# Mutating a nanobody against an Actinomycetes CoA-binding protein

The target is a CoA-binding protein from Actinomycetes: MIFSDPASVAVVGASDDPAKWGHWLARGALTGRDRRAVHLVNRGGGSVLSHPTVRSLSELAEAPELVVLAVPAAHVPAVVDEALAVGVRGFVGIPSGIDDRVIGRIREAGARLLGPNCLGVFDAATS

The starting nanobody, numbered sequentially like the target, is: EVQLVESGGGLVQAGGSLRLSCVASGITFLSPFMAWYRQPPGNERDWVATIYLGDTAYADSVKGRFTVSRDNAKNTLYLQMNSLEPEDTATYYCWDHFYAIWGQGTLVTVSS

Co-folded model of the target and the binder:
């Protein structure tokens, strides 16, 4: 229930490259920006889809309720650690192959990780 | 088990057209997030086009010539290729972003 209508969402790995998940997930999230806070995270900085980005979750004034992990699996551990440190309690994991130790850290923090098969839930939350 | 099978490839003269099909089986509905890639002989696999729900995007080299579409009743993704050039010669693959699977590929050869 909480993750079907979050008050704020961050897309980590937002991209202007239409070959990437981060492009389409950022577009979907931005369609809901009148209903919730939408943050785009791109370590390269600048803008994505003409929307400003932050370079990391720690730059946000408040922890987003939901973080979408639209980065390769190798980058997920660092993003999760940063997100947990700022108080994020909900994640959507897009890549396959997320390390079991990272999944364990999310669970130990009392947070949740949803798989990409929750796409319909994410679409409702962003639009 | 989810499988993707491409078809419609063949030999065509420059300026000609082909329509590729990618039939998905083992699922009730096509994934909302699918793409076409191509691998020219001796080269890496390059992105061609994406369909995400109802939205599409294309590589610059194919814009205006290629159109991706879907028929959910037939669980089929299409790539309509017009004004073909020899540089379009490649094995074309469909990709399902949700299941993270590739089809087997269909060869397109464009002769001058």
């Amino acid at each position: 229930m909480i993750f079907s209508d979050p008050a704020s969402v961050a897309v980590v790995g937002a991209s202007d490259d239409p070959a990437k998940w981060g492009h389409w997930l950022a577009r979907g999230a931005l369609t809901g920006r009148d209903r919730r806070a939408v943050h785009l995270v791109n370590r390269g900085g600048g803008s994505v889809l003409s929307h400003p980005t932050v370079r990391s979750l720690s730059e946000l004034a408040e922890a987003p309720e939901l973080v979408v992990l639209a980065v390769p699996a190798a980058h997920v551990p660092a993003v999760v650690d940063e997100a947990l440190a700022v108080g994020v309690r909900g994640f959507v994991g897009i890549p396959s192959g997320i390390d079991d130790r990272v999944i364990g850290r999310i669970r130990e923090a009392g947070a949740r990780l949803l798989g990409p098969n929750c796409l319909g839930v994410f679409d409702a939350a962003t639009s | 088990e989810v499988q993707l099978v491409e078809s419609g490839g063949g030999l065509v003269q420059a300026g000609g057209s082909l329509r590729l099909s990618c039939v998905a089986s083992g699922i009730t509905f096509l994934s909302p997030f699918m793409a076409w890639y191509r691998q020219p002989p001796g080269n890496e696999r390059d992105w061609v086009a994406t369909i995400y729900l109802g939205d599409t995007a294309y590589a610059d080299s194919v814009k205006g010539r290629f159109t991706v579409s879907r028929d959910n009743a037939k669980n089929t993704l299409y790539l309509q290729m017009n004004s073909l050039e020899p540089e379009d010669t490649a094995t074309y693959y469909c990709w399902d972003h949700f299941y993270a699977i590739w089809g087997q590929g269909t060869l397109v050869t464009v002769s001058s």

Every structure and binding effect here is a computed prediction, not a measurement.

## F to L at position 33, Y to F at position 52

Changing the binder's F33 to L and Y52 to F is predicted to diminish binding. Originally, F33 in CDR1 rests against target W21 and W24, and Y52 in CDR2 also meets W24. The variant has no reliable pose, and neither mutation can be blamed separately. The starting design remains the incumbent.

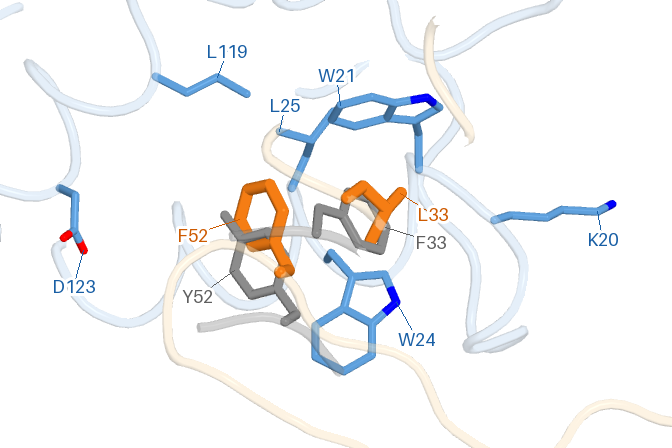
F to L at position 33 and Y to F at position 52, with old side chains gray, new ones orange and target residues, including W21 and W24, blue. Dashes in these pictures mark polar contacts in a single prediction; the discussion ignores those that don't recur across predictions.

## Y to I at position 52, H to I at position 97

Isoleucine at both 52 and 97 brings a large predicted loss. Binder Y52 lay against target W24, and H97 in CDR3 against target W21. Branched chains may fit these tryptophans less well than flat rings, but the new pose is too uncertain to tell.

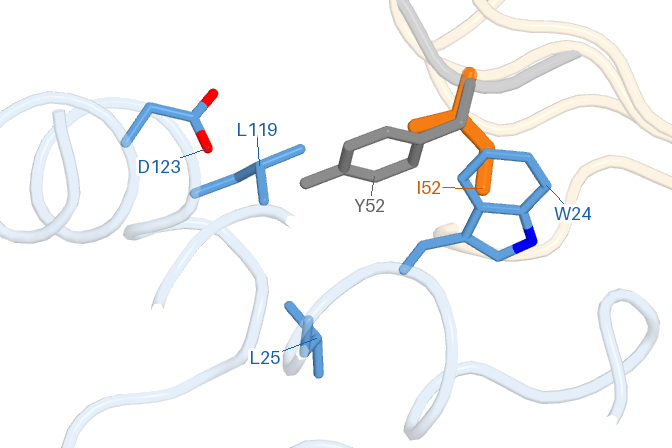
Y to I at position 52, overlaid on the earlier pose near target W24, L25, L119 and D123.

## H to G at position 97

Replacing H97 with glycine is predicted to boost binding. The histidine's packing against target W21 gives way to a hydrogen bond from the binder's backbone to that same residue. Removing the side chain plausibly lets the main chain approach. This variant becomes the incumbent.

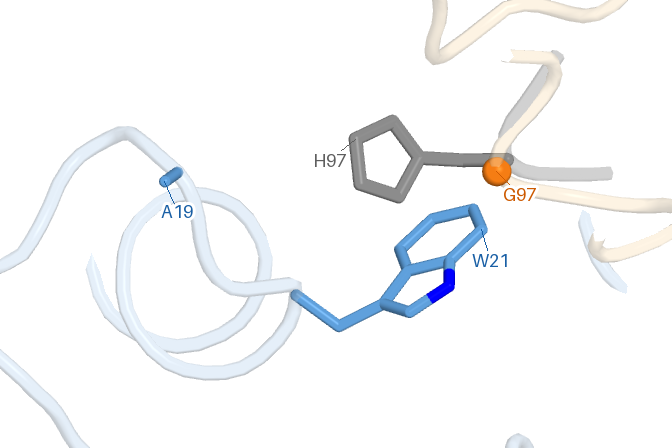
H to G at position 97, beside target A19 and W21.

## T to Y at position 50, Y to M at position 52

With tyrosine at 50 and methionine at 52, the nanobody is a far poorer predicted binder. In the incumbent, T50 hydrogen-bonds to the backbone of target P18 and touches W24, while Y52 meets target W21 and W24 and hydrogen-bonds to D123. No dependable pose emerges, so crowding by the bulky Y50 is only a possibility.

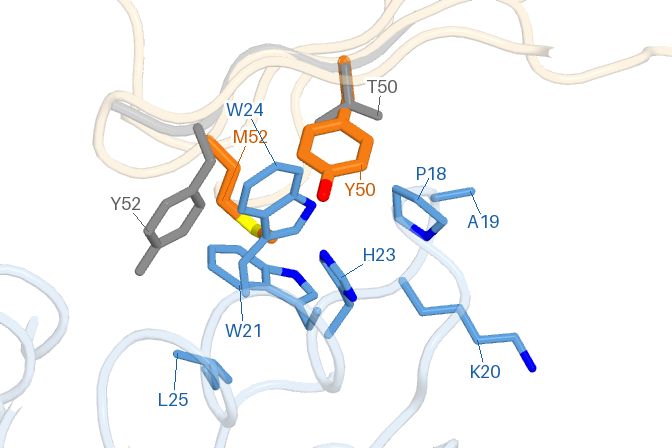
T to Y at position 50 and Y to M at position 52, overlaid on the earlier pose near target P18, W21 and W24.

## F to R at position 33, D to E at position 55

Arginine at 33 with glutamate at 55 is predicted to diminish binding sharply. Binder F33 sat against target K20, W21 and W24, while binder D55 touched W24 and formed a salt bridge with target R27. The variant cannot be placed confidently. A positive charge beside K20 may be unwelcome, though the longer acid could also matter.

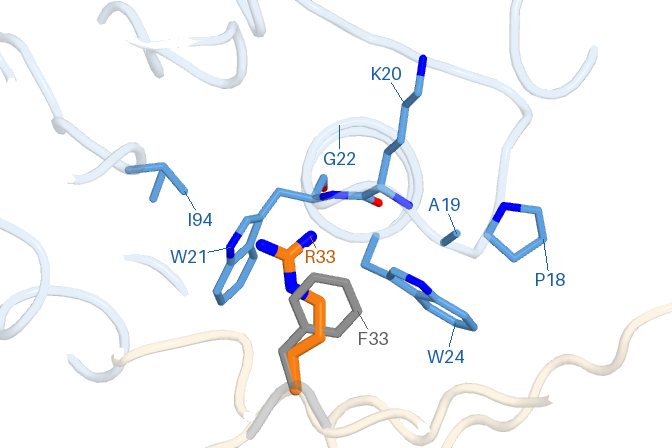
F to R at position 33, overlaid on the earlier pose near target K20, W21 and W24.

## L to R at position 53, D to M at position 55

Mutating L53 to arginine and D55 to methionine gives a predicted loss. Binder R53 forms a salt bridge with target D123, which leucine only grazed. Binder M55 still touches target W24 but gives up R27. The new charge pair apparently fails to make up for the old one.

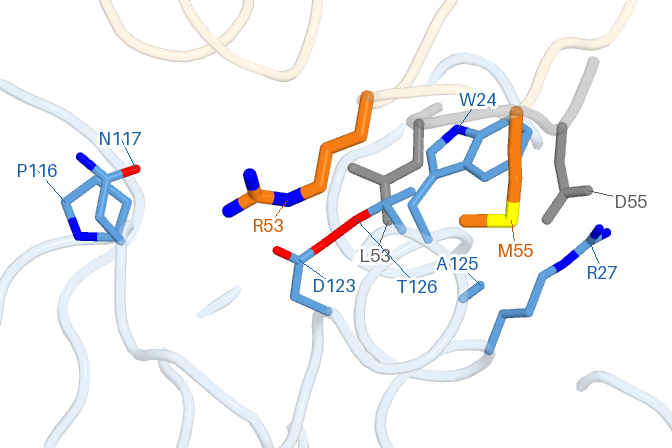
L to R at position 53 and D to M at position 55, with target W24, R27 and D123.

## G to S at position 54

Serine in place of G54 leaves predicted binding about the same. Neither residue makes lasting contact with the target from this CDR2 position, and the incumbent stays.

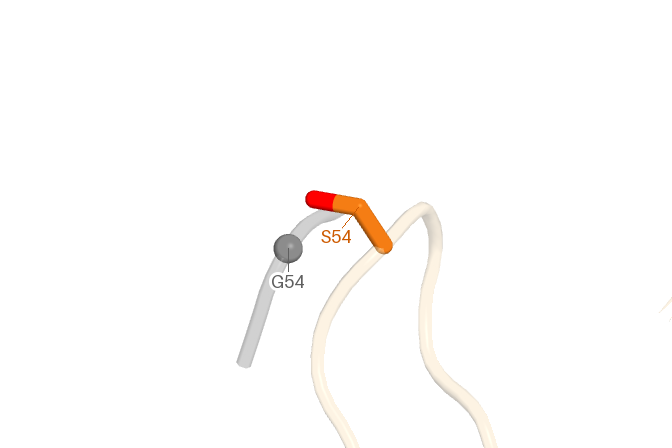
G to S at position 54, with no target residue close enough to draw.

## Y to F at position 52, G to S at position 54, A to G at position 57

Phenylalanine at 52, serine at 54 and glycine at 57 together make a better predicted binder. F52 loses the hydrogen bond to target D123 but keeps W21 and W24 and adds L25, a greasy setting for its nonpolar ring. Binder S54 brushes target D123. Binder G57 only skims target W24 and R27, whereas alanine rested on P18 and W24.

Neighbours adjust too. Binder F33 gains target A19, framework W47 trades A19 for W24, and the backbone of binder T56 hydrogen-bonds to target R27. Binder T50 loses its bond to P18, and D55 stops packing against R27 but keeps the salt bridge. No single mutation can take the credit, and all three carry forward.

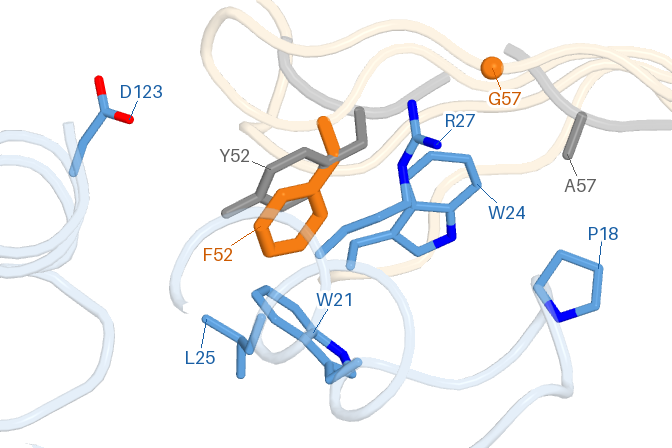
Y to F at position 52 and A to G at position 57, with target P18, W21, W24, L25 and R27.

## F to E at position 33, D to W at position 55

A large predicted loss follows from glutamate at 33 and tryptophan at 55. The binder gives up both the ring that lay against target A19, K20, W21 and W24 and the acid paired with target R27. Either could be costly, and there is no trustworthy pose to inspect.

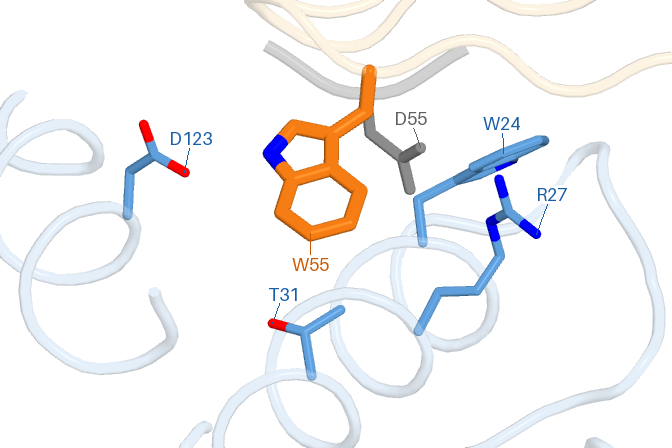
D to W at position 55, overlaid on the earlier pose near target W24 and R27.

## F to V at position 33, G to I at position 57

Valine at 33 plus isoleucine at 57 makes a much poorer predicted binder. Valine may be too short to fill F33's place against the target's tryptophans, and isoleucine may crowd target W24 and R27, which glycine skimmed. Without a settled pose, both remain guesses.

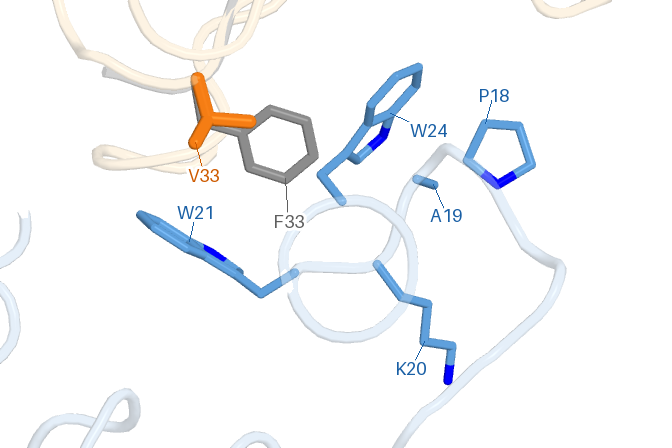
F to V at position 33, overlaid on the earlier pose near target A19, K20, W21 and W24.

## F to L at position 98

Swapping F98 for leucine is predicted to be roughly neutral. Either side chain reaches from CDR3 to target W21 and P116, suggesting that this patch needs no aromatic ring. The incumbent keeps F98.

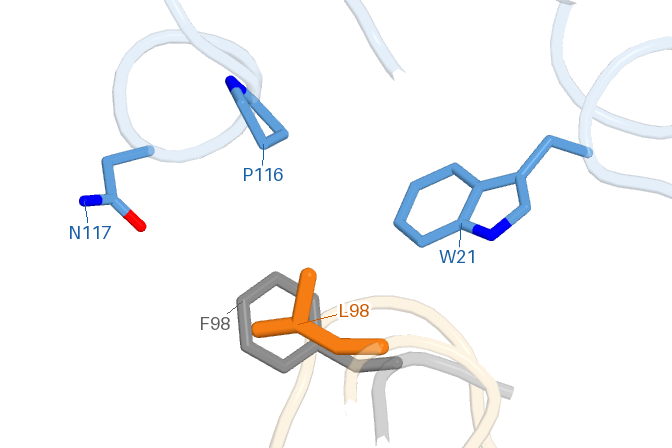
F to L at position 98, with target W21, P116 and N117.

## P to D at position 32, F to L at position 33

With aspartate at 32 and leucine at 33, the modelled interface deteriorates badly. Binder P32 grazed target W21 and L119, whereas D32 meets target N117 and hydrogen-bonds to the L119 backbone. Binder L33 keeps the tryptophans but loses target A19 and K20.

The pose also shifts. Binder F52 leaves target W21 and gains L119 and F122, binder L53 reaches F122 too, and binder T56 loses its bond to R27. These new contacts seem a poor exchange for the old.

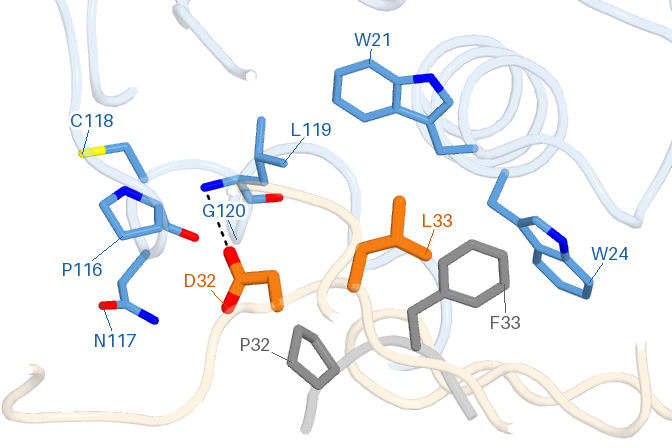
P to D at position 32 and F to L at position 33, with target W21, W24, N117 and L119.

## T to N at position 50, L to N at position 53, F to L at position 98

Asparagines at 50 and 53, with leucine at 98, are predicted to diminish binding greatly. Binder T50 had rested on target W24, L53 on target L119 and D123, and F98 on target W21 and P116. The new pose is unresolved. Since L98 alone was neutral, suspicion falls on placing polar amides against largely nonpolar surfaces.

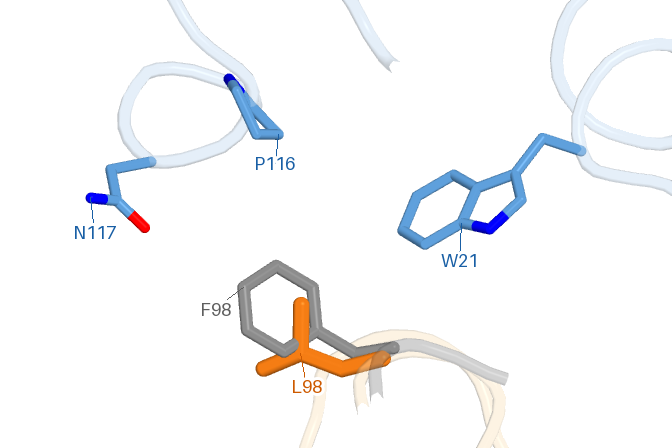
F to L at position 98, overlaid on the earlier pose near target W21, P116 and N117.

## F to Y at position 29

Tyrosine in place of F29 leaves predicted binding essentially unchanged. Neither ring in this CDR1 position steadily touches the target, and the incumbent stands.

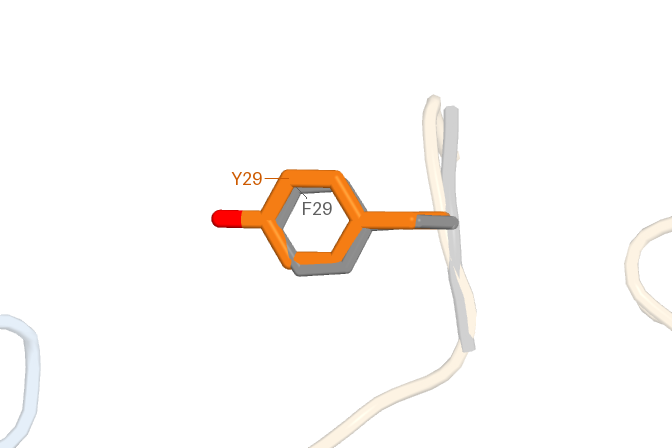
F to Y at position 29, with no target residue near enough to show.

## F to W at position 33, D to R at position 55

Tryptophan at 33 and arginine at 55 produce a steep predicted loss. The larger ring may not fit where F33 nestled against target A19, K20, W21 and W24, and arginine puts a like charge where aspartate paired with target R27. No reliable pose is available to check either idea.

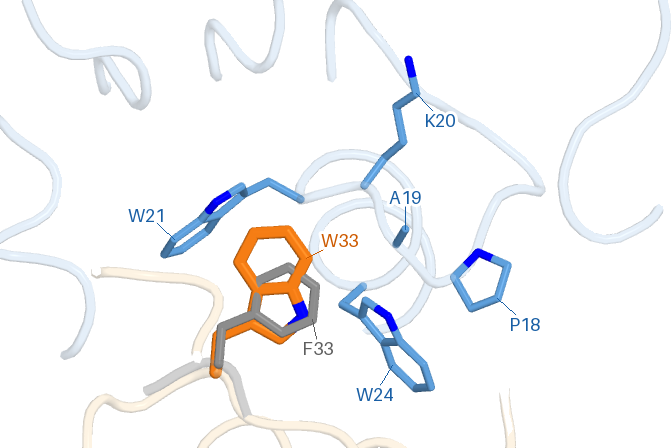
F to W at position 33, overlaid on the earlier pose near target A19, K20, W21 and W24.

## F to Y at position 29, A to K at position 100

Tyrosine at 29 and lysine at 100 produce a large predicted gain. Neither position holds a steady target contact before or after. Elsewhere, binder S54 gains a hydrogen bond from its backbone to target D123 and settles against target A125.

Because Y29 alone was neutral, K100 in CDR3 or the pairing probably matters, but the contacts do not explain how. This variant becomes the incumbent.

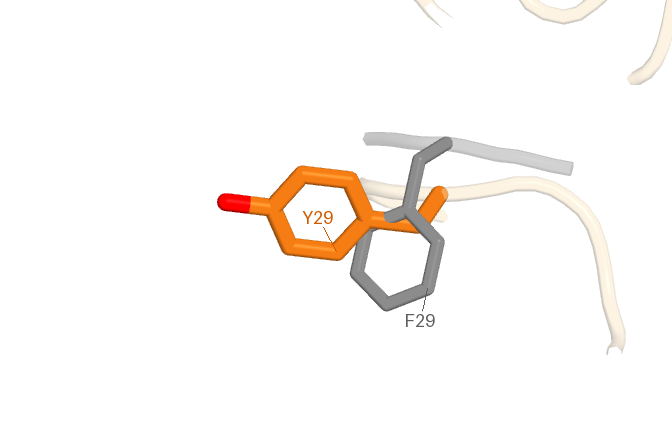
F to Y at position 29, with no target residue within drawing range.

## P to I at position 32, S to G at position 54

With isoleucine at 32 and glycine back at 54, the modelled interface deteriorates. Binder I32 keeps proline's contact with target W21 and adds L119. Binder G54, however, loses serine's hydrogen bonding to target D123 and its contact with A125, which likely outweighs the extra packing. The incumbent stays.

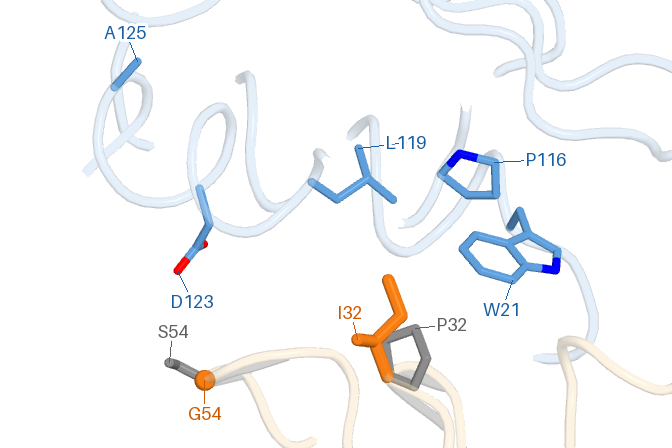
P to I at position 32 and S to G at position 54, with target W21, L119, D123 and A125.

## The resulting design and what the target wants

The best design, a far better predicted binder than the start, is: EVQLVESGGGLVQAGGSLRLSCVASGITYLSPFMAWYRQPPGNERDWVATIFLSDTGYADSVKGRFTVSRDNAKNTLYLQMNSLEPEDTATYYCWDGFYKIWGQGTLVTVSS

It carries F to Y at position 29, Y to F at 52, G to S at 54, A to G at 57, H to G at 97 and A to K at 100, and its interface is modelled with confidence.

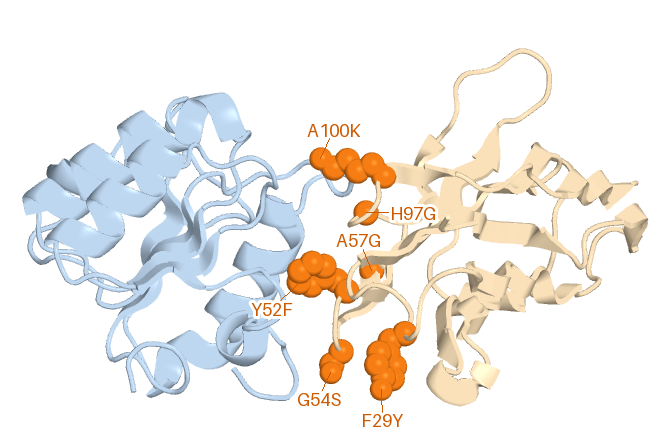
The final complex, with the target pale blue, the binder pale orange and side chains that differ from the start as orange spheres.

The predictions favor a snug, mostly nonpolar cover for target W21 and W24. Binder F33 and F52 touch both rings, supported by P32, W47, T50 and a hydrophobic residue at 98, where F and L fare alike. Glycine at 97 appears to let the backbone bond to W21.

Around that core, they favor aspartate at 55 and the T56 backbone facing target R27, leucine at 53 against target L119, and serine at 54 bonding to target D123. G57, Y29 and K100 arrived in favorable combinations, so their individual value is uncertain.

The predictions argue against replacing F33 or D55, or putting tyrosine or asparagine at 50. Every such variant fared worse, although each carried another mutation too. They also give little reason to chase new contacts near target N117, L119 or F122 at the expense of established ones.